# Side-chain swaps in an antibody Fv against a DUF4267 protein

A glutamate on a helix, directly following an arginine and two aspartates, marked the binding site on the target, a bacterial DUF4267 domain-containing protein. All structures and binding outcomes described here were computed, and none was measured.

Target sequence: MSFALSRLMSTATATYGVYALANPRHLGTAVDAKHAEDYDLLAQIFGVRDLAISSFGVTGRSEHTVATAMRIRIICDVGDAVLLSARARDDEARAMVLGVTLGWAALNFLALRLDRRRAKRG

Starting Fv: VH: QVQLVQSGAEVKKPGASVKVSCKASGYGILLSFIHWVRQAPGQGLEWMGYIFFLNGLTKYAQNFQDRVTMTRDTSISTAYMELSRLRSDDTAVYYCARPDLYDGESLMHYWGQGTTVTVSS VL: DIVMSQSPSSLSASVGDRVTITCKSSQSLFHIEYDDNDLAWYQQKPGKSPKLLIYWADTRASGVPDRFSGSGSGTDFTLTISSLQPEDFATYYCQQKYRGRTFGQGTKLEIK

A model of the two together, with the target as the first chain:
């Protein structure tokens, strides 16, 4: 299956999307625990967004479609890092937000890079 | 069932180093901040710093910054605190502590049992 | 560094008494952006590890009896035990987490 790493990462992102819809409180708990409930709607919006993007990453018929989904995912990860870290309650919350979002961006970038290198060779 | 189990008591001479371990069990270990706090006999609590398990990011209290090193080994869920150039006034009980991720606050919800370090000549 | 000063250093009280412990910080712990204070209270019994009681100055940690309450803002904070129980005899520490972390010197609560 072409772009296997990108499709695996997209599957993981879809899983998070379902989790965010089912348990939205986790987002605010990470960002600003005292006001965690203020982030519930945002978490659910993230869930819908992540499911939409990841559906193209999982089921995309062309390598171009899967690669595009991965690029959009990486942009979202970086955007989430910037916006959520600005709302983080303290240094620990900020470190957690940045570590998780930028870590996910790095994994998606690496997966896409490796898949693209394989595609060029074949 | 979050639990923090620390290594056993240590006796050291001035000038030596000590490395105390803190093995974490329970949920959310990778996303945990492991704090280190010490308490000299008959004295209050003194915060030394933390390490973030996910990426190894550390923050040290200023009065320990040149002597303390915190590390972790994610494969065995263990954090370490090493204090070098020991003095007699470093004699204390050393605790590790972590937050409860469900509360989402970087407070010290769970504490290890403490490790007594005695520095004497 | 933010210095935390507790008062009194020790206190004798009887079961059923209302007890008040104060904590003062050298700088304001109030976050205008978050409308709260970076102040926590810990309880420690002899030979035991500390236990978190109160955080954000006024929020009780899970499992902490409602006789414990915290109040205050800025530089002046208070821990109140409304009806002292035998298990409440311990040393109490305030702690700031506004910049770094600093504990107060402790207040020992003894049975009269």
């Amino acid at each position: 299956m072409s772009f296997a790493l990108s499709r695996l990462m997209s599957t993981a992102t879809a899983t998070y999307g379902v989790y965010a819809l089912a348990n939205p409180r986790h987002l605010g708990t990470a960002v600003d625990a005292k006001h965690a409930e203020d982030y519930d709607l945002l978490a659910q919006i993230f869930g819908v967004r992540d499911l939409a993007i990841s559906s193209f990453g999982v089921t995309g018929r062309s390598e171009h479609t899967v690669a595009t989904a991965m690029r959009i995912r990486i942009i979202c990860d970086v955007g989430d890092a910037v916006l959520l870290s600005a709302r983080a309650r303290d240094d620990e919350a900020r470190a957690m937000v940045l570590g998780v979002t930028l870590g996910w961006a790095a994994l998606n970038f690496l997966a896409l890079r490796l898949d693209r290198r394989r595609a060029k060779r074949g | 069932q979050v639990q923090l189990v620390q290594s056993g008591a240590e006796v050291k001479k001035p000038g030596a180093s000590v490395k105390v371990s803190c093995k974490a069990s329970g949920y959310g270990i990778l996303l945990s901040f492991i704090h280190w706090v010490r308490q000299a006999p008959g004295q209050g609590l003194e915060w030394m710093g933390y390490i973030f398990f996910l990426n190894g990011l550390t923050k040290y209290a200023q009065n320990f910054q040149d002597r303390v090193t915190m590390t972790r080994d994610t494969s065995i869920s263990t954090a370490y605190m090493e204090l070098s150039r020991l003095r007699s006034d470093d004699t204390a009980v050393y605790y590790c502590a972590r937050p409860d991720l469900y509360d989402g606050e970087s407070l010290m919800h769970y504490w290890g049992q403490g490790t007594t370090v005695t520095v004497s000549s | 560094d933010i210095v935390m000063s507790q008062s009194p250093s020790s206190l004798s009280a009887s079961v059923g008494d209302r007890v008040t412990i104060t904590c003062k910080s050298s700088q304001s712990l109030f976050h205008i952006e978050y409308d709260d204070n970076d102040l926590a209270w810990y309880q420690q019994k002899p030979g035991k590890s500390p236990k978190l009681l109160i955080y954000w100055a006024d929020t009780r940690a899970s499992g902490v009896p409602d006789r414990f309450s915290g109040s205050g803002s800025g530089t002046d904070f208070t821990l109140t035990i409304s009806s002292l129980q035998p298990e409440d005899f311990a040393t109490y520490y305030c702690q700031q987490k506004y910049r770094g972390r600093t504990f107060g010197q402790g207040t020992k609560l003894e049975i009269k």

Numbering is sequential along each chain. Heavy- and light-chain residues carry the prefixes H: and L:, and target residues have none. In the starting model, the light chain mainly met Asp32 to Lys34 and the loop around Arg89, while the heavy chain lay along the helix from Asp91 to Val100. Each trial was built on and compared with the best design so far, the incumbent.

## Trial 1: H:Phe33Tyr

H:Phe33Tyr added a hydroxyl to a CDR-H1 ring that rested against Glu92 and Ala95. Predicted binding was far weaker, and no reliable complex emerged. The ring probably occupied a space too tight or too buried for an added polar group.

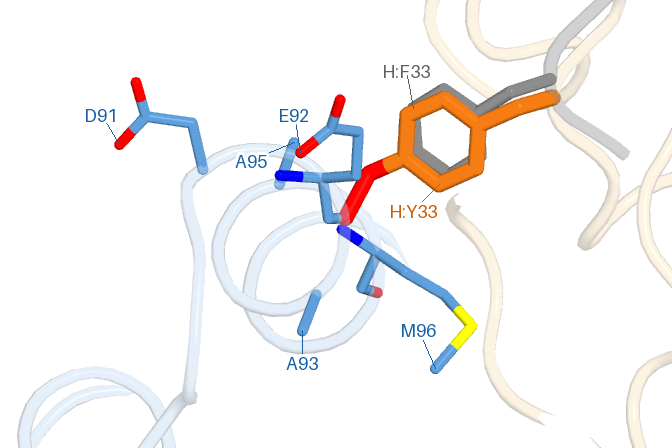
H:Phe33Tyr near Glu92, Ala95 and Met96, with the old side chain in gray, the new one in orange and target residues in blue. Each close-up shows one of several predicted models, with close polar atoms joined by dashes; the text goes by what most predictions agree on, which may be fewer bonds.

## Trial 2: L:Arg101Leu

L:Arg101Leu replaced the CDR-L3 arginine that formed a salt bridge with Glu92. The variant scored far below the incumbent and could not be placed on the target with confidence. Leucine cannot pair with a carboxylate, so it likely left Glu92 enclosed without a countercharge.

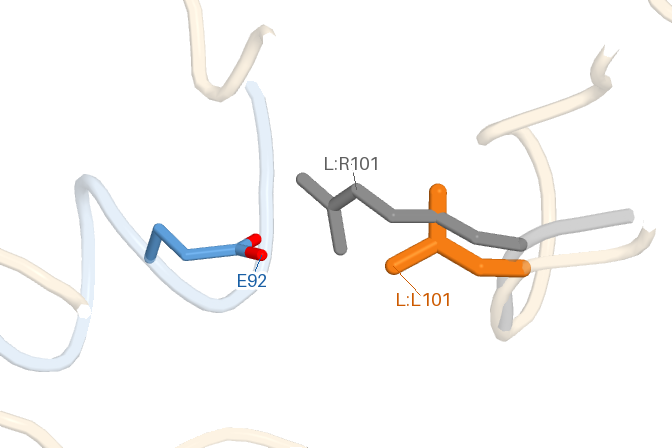
L:Arg101Leu beside Glu92.

## Trial 3: H:Phe33Tyr + L:Arg101His

H:Phe33Tyr + L:Arg101His altered both the ring against Glu92 and Ala95 and the arginine paired with Glu92. Together they were predicted to diminish binding sharply, and the binding geometry was uncertain. Histidine, shorter and mostly neutral, was probably a poor substitute for arginine, although the tyrosine alone had already caused a large loss.

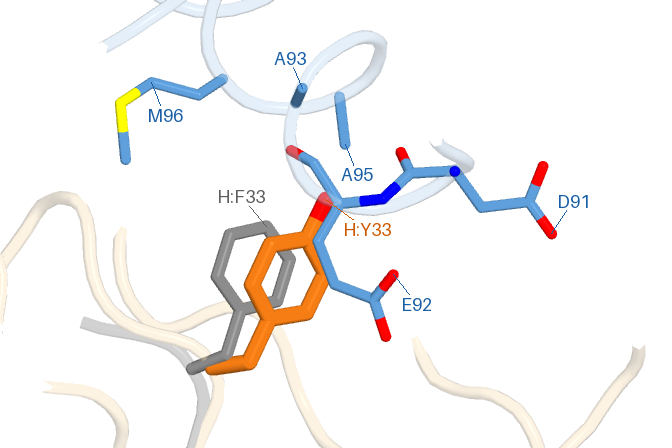
H:Phe33Tyr near Glu92 and Ala95, with the variant overlaid on the earlier design's pose.

## Trial 4: L:Tyr34Asp

L:Tyr34Asp removed a CDR-L1 ring that touched Asp32 and Arg89 and hydrogen-bonded to the Ala88 backbone. Predicted binding was about the same, so the incumbent stayed. The aspartate contacted His35 and formed a salt bridge with Arg89, but sat near the like-charged Asp32, and H:Ser106 lost its hydrogen bond to Asp90. These gains and losses may have cancelled.

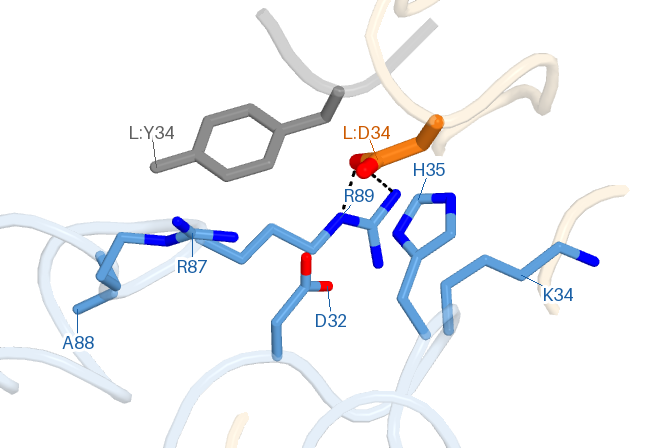
L:Tyr34Asp among Asp32, His35, Ala88 and Arg89.

## Trial 5: H:Leu31Thr + H:Gly104Leu

H:Leu31Thr + H:Gly104Leu shortened a side chain lying against Met96 and enlarged a CDR-H3 residue that grazed Thr29 and Ala33. The pair scored far below the incumbent, with no dependable model of the complex. Lost hydrophobic contact, crowding of the loop or both could have been responsible.

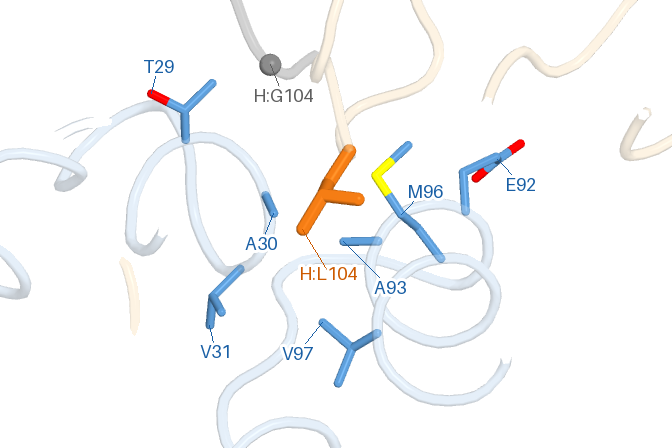
H:Gly104Leu near Thr29, Ala30 and Met96, with the variant superimposed on the earlier design's pose.

## Trial 6: L:Arg101Ile

L:Arg101Ile put a branched hydrocarbon in place of the salt-bridge partner of Glu92. Predicted binding was much weaker, and the Fv had no well-defined placement. The agreement with leucine suggested that nonpolar bulk could not stand in for the charge and reach of arginine.

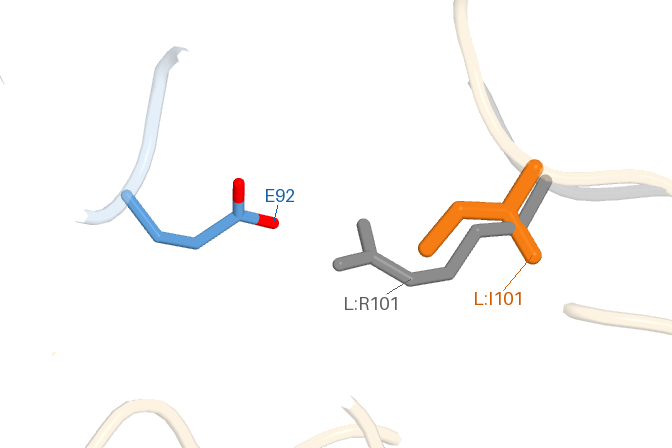
L:Arg101Ile beside Glu92, with the variant overlaid on the earlier design's pose.

## Trial 7: H:Asp103Tyr

H:Asp103Tyr exchanged a CDR-H3 acid that only brushed Thr29 and Ala33 for an aromatic residue. The variant scored above the starting design and became the incumbent. Tyrosine made the same marginal contacts, and H:Ser106 lost its hydrogen bond to Asp90, so the contacts did not explain the gain. Removing negative charge near an acidic site may have helped.

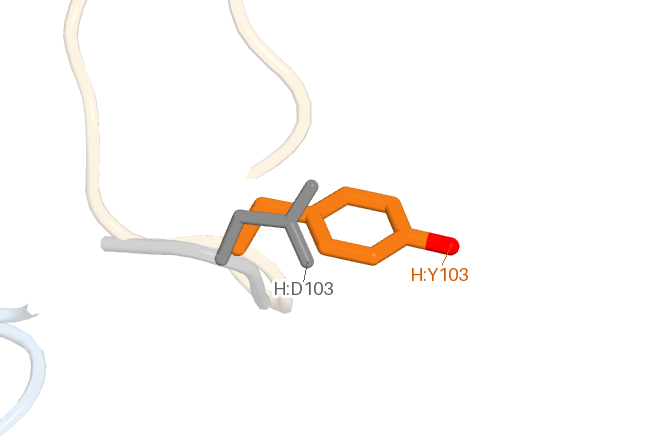
H:Asp103Tyr, with no target residue close enough to be drawn.

## Trial 8: L:Tyr34Phe + L:Arg99Asp

L:Tyr34Phe + L:Arg99Asp took the hydroxyl from a ring now touching Asp32, His35 and Arg89, and reversed a CDR-L3 charge that had no consistent target contact. Predicted binding was essentially unchanged, and neither swap was kept. Phenylalanine still met Asp32 and Arg89 but not His35, L:Asp99 found no lasting partner, and H:Ser106 gained a hydrogen bond to Glu92. The ring apparently preserved the useful packing.

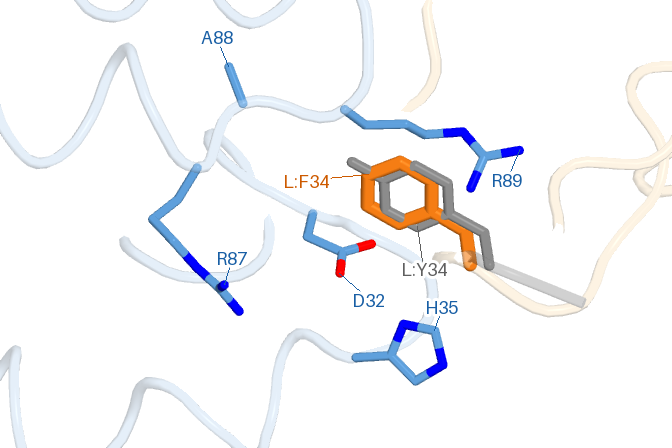
L:Tyr34Phe near Asp32, His35 and Arg89.

## Trial 9: L:Tyr34Phe

L:Tyr34Phe alone modified the same ring against Asp32, His35 and Arg89. It scored about level with the incumbent and was not carried forward. The contacts shifted as in the double swap, implying that neither the hydroxyl nor the charge at L:99 mattered much.

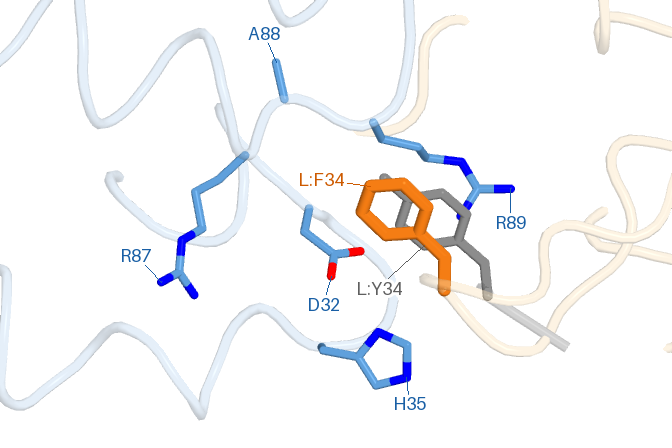
L:Tyr34Phe with Asp32, His35, Ala88 and Arg89.

## Trial 10: H:Gly104Phe + H:Glu105Lys

H:Gly104Phe + H:Glu105Lys changed adjacent CDR-H3 residues. The glycine had skimmed Thr29 and Ala33, while the glutamate had touched Ala33 and formed a salt bridge with Arg89, close to the like-charged Asp90. Predicted binding was weaker. Phenylalanine lay against Ala30 and Met96, but lysine held no stable contact. Elsewhere, H:Phe33 reached Met96, and H:His35 and H:Tyr50 hydrogen-bonded to Glu92 and Asp91, respectively. Losing the salt bridge or the flexibility of glycine may have outweighed these additions.

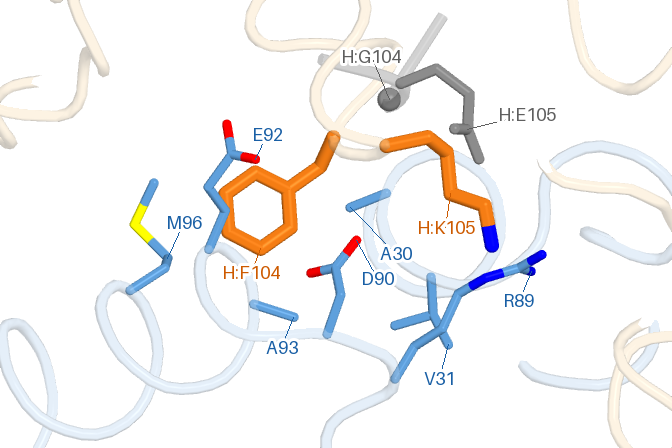
H:Gly104Phe + H:Glu105Lys near Ala30, Arg89, Asp90 and Met96.

## Trial 11: H:Tyr50Arg

H:Tyr50Arg introduced a positive charge where a CDR-H2 ring had pressed against Glu92. The swap was predicted to diminish binding greatly and gave no trustworthy arrangement of the complex. Despite the nearby acids, this position probably needed aromatic packing, and another cation may have been repelled by H:Lys59 and L:Arg101.

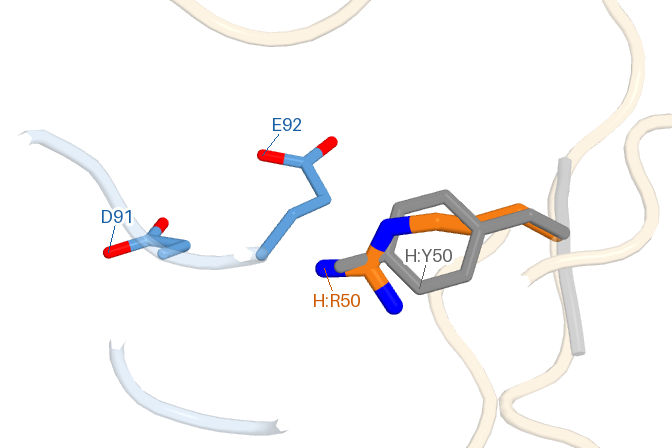
H:Tyr50Arg near Asp91 and Glu92, with the variant superimposed on the earlier design's pose.

## Trial 12: H:Gly104Ala

H:Gly104Ala added a methyl group to the glycine that lightly touched Thr29 and Ala33. It scored below the incumbent. Alanine made no persistent contact, and H:Leu54 lost Val100, although H:His35 gained a hydrogen bond to Glu92 and H:Tyr50 both packed against and hydrogen-bonded to Asp91. The loop may have required a conformation best suited to glycine, consistent with the double swaps that placed leucine or phenylalanine here.

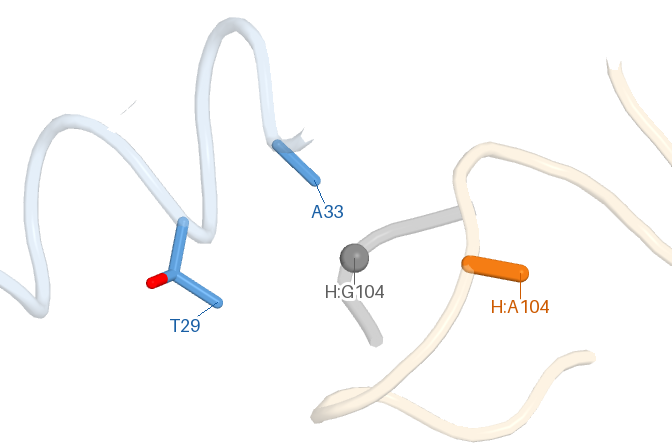
H:Gly104Ala near Thr29 and Ala33.

## Trial 13: H:Leu30Ile + H:Tyr102Glu

H:Leu30Ile + H:Tyr102Glu changed a CDR-H1 residue without regular target contact and a CDR-H3 ring that grazed Thr29. Predicted binding was stronger, and both swaps joined the incumbent. Neither new side chain added contacts, but H:Glu105 gained packing against Ala30 and Glu92 and a hydrogen bond to the Ala93 backbone. CDR-H3 may have settled closer to the helix, although neither swap could be credited separately.

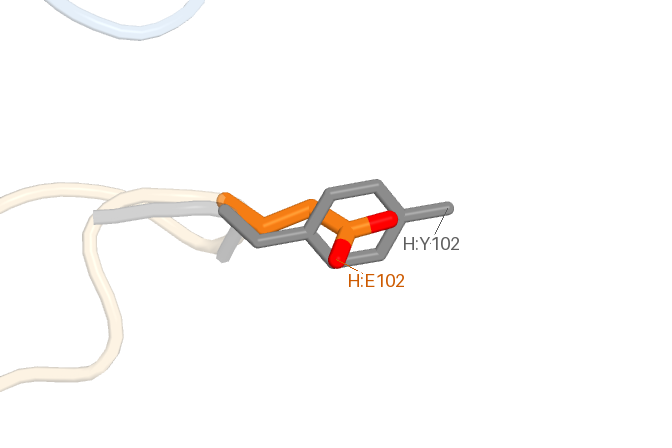
H:Tyr102Glu, with no target residue near enough to be shown.

## Trial 14: H:Glu105Pro

H:Glu105Pro replaced a glutamate that now contacted Ala30, Glu92, Ala93 and Met96, hydrogen-bonded to the Ala93 backbone and lay near Asp90. The swap was predicted to boost binding and was carried forward. Proline gave up Ala30 and the hydrogen bond but retained Glu92, Ala93 and Met96, while L:His31 gained contact with Arg89. It likely relieved repulsion from Asp90 and supplied a rigid, nonpolar surface for the helix.

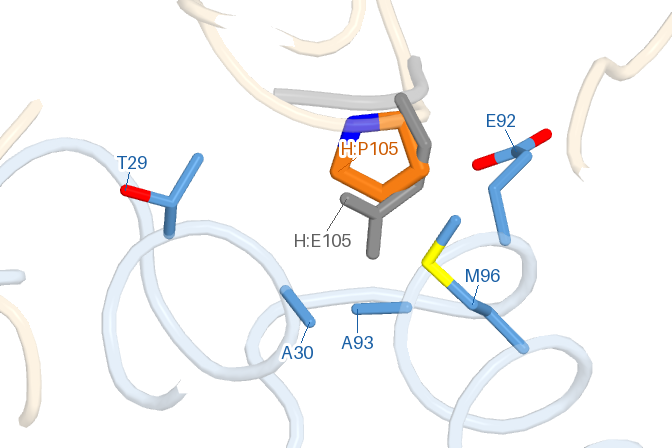
H:Glu105Pro among Ala30, Glu92, Ala93 and Met96.

## Trial 15: H:Pro105Asn

H:Pro105Asn substituted a neutral amide for the ring lying against Glu92, Ala93 and Met96. The variant scored below the incumbent, so proline remained. Asparagine touched only Met96, suggesting that proline contributed shape or rigidity beyond its lack of charge.

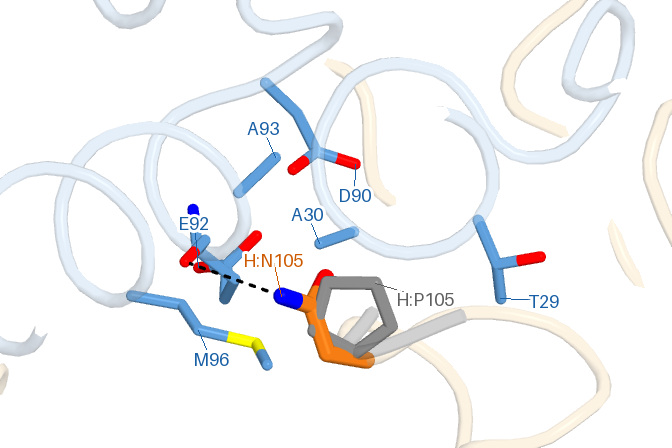
H:Pro105Asn near Asp90, Glu92, Ala93 and Met96.

## Trial 16: L:Asp36Ser

L:Asp36Ser neutralized a CDR-L1 residue that leaned on Lys34 and formed a salt bridge with Arg89. Predicted binding hardly moved, and the incumbent was retained. Serine kept the Lys34 contact and hydrogen-bonded to Arg89, while L:Tyr34 gained packing against Ala88 and L:His31 lost its packing against Arg89. A hydrogen bond perhaps sufficed because L:Asp38 still supplied a countercharge.

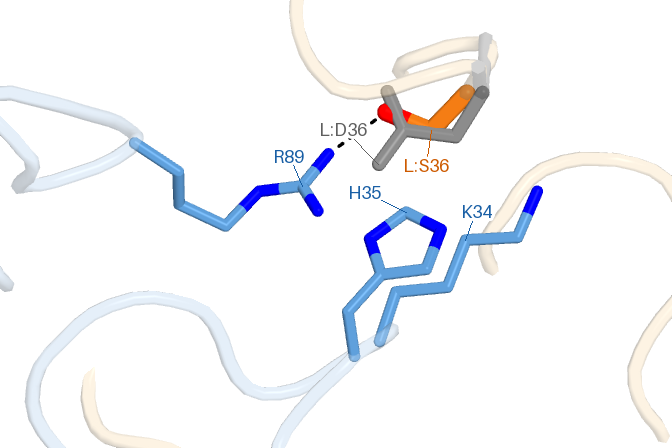
L:Asp36Ser near Lys34, His35 and Arg89.

## H:Leu30Ile + H:Tyr102Glu + H:Asp103Tyr + H:Glu105Pro

The best design was that of trial 14, which carried these four heavy-chain swaps. It scored far above the starting Fv, and its interface was predicted with confidence.

Final Fv: VH: QVQLVQSGAEVKKPGASVKVSCKASGYGIILSFIHWVRQAPGQGLEWMGYIFFLNGLTKYAQNFQDRVTMTRDTSISTAYMELSRLRSDDTAVYYCARPDLEYGPSLMHYWGQGTTVTVSS VL: DIVMSQSPSSLSASVGDRVTITCKSSQSLFHIEYDDNDLAWYQQKPGKSPKLLIYWADTRASGVPDRFSGSGSGTDFTLTISSLQPEDFATYYCQQKYRGRTFGQGTKLEIK

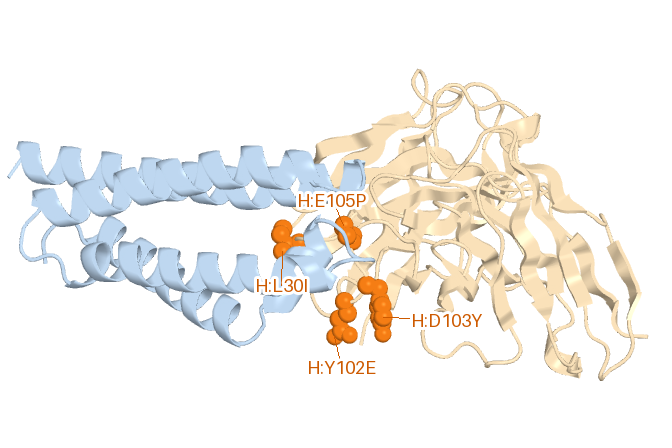
The whole final complex, with the target in pale blue, the binder in pale orange and side chains that differ from the start as orange spheres.

## What the predictions favored

The predictions favored enclosing Glu92 with an arginine at L:101 and the aromatic rings of H:Phe33 and H:Tyr50. The swaps most clearly to avoid were aliphatic residues at L:101, a ring hydroxyl at H:33 and arginine at H:50. In CDR-H3, glycine at H:104 and a compact proline at H:105 scored best, whereas even alanine at H:104 diminished predicted binding. H:Tyr103 and the pair H:Ile30 and H:Glu102 were also favored, apparently through indirect effects.

Around this core, H:Phe52 and H:Leu54 covered the nonpolar helix face from Ala95 to Val100, and L:Trp56 met Ala33 and Lys34. H:Lys59, L:Lys97 and L:Asp38 offered opposite charges to Asp91, Asp90 and Arg89, respectively. None of these six was varied, so their roles rested on modelled contacts alone. The CDR-L1 edge appeared tolerant: predicted binding held with either a ring or an acid at L:34, and with aspartate or serine at L:36, all of which stayed in contact with Arg89.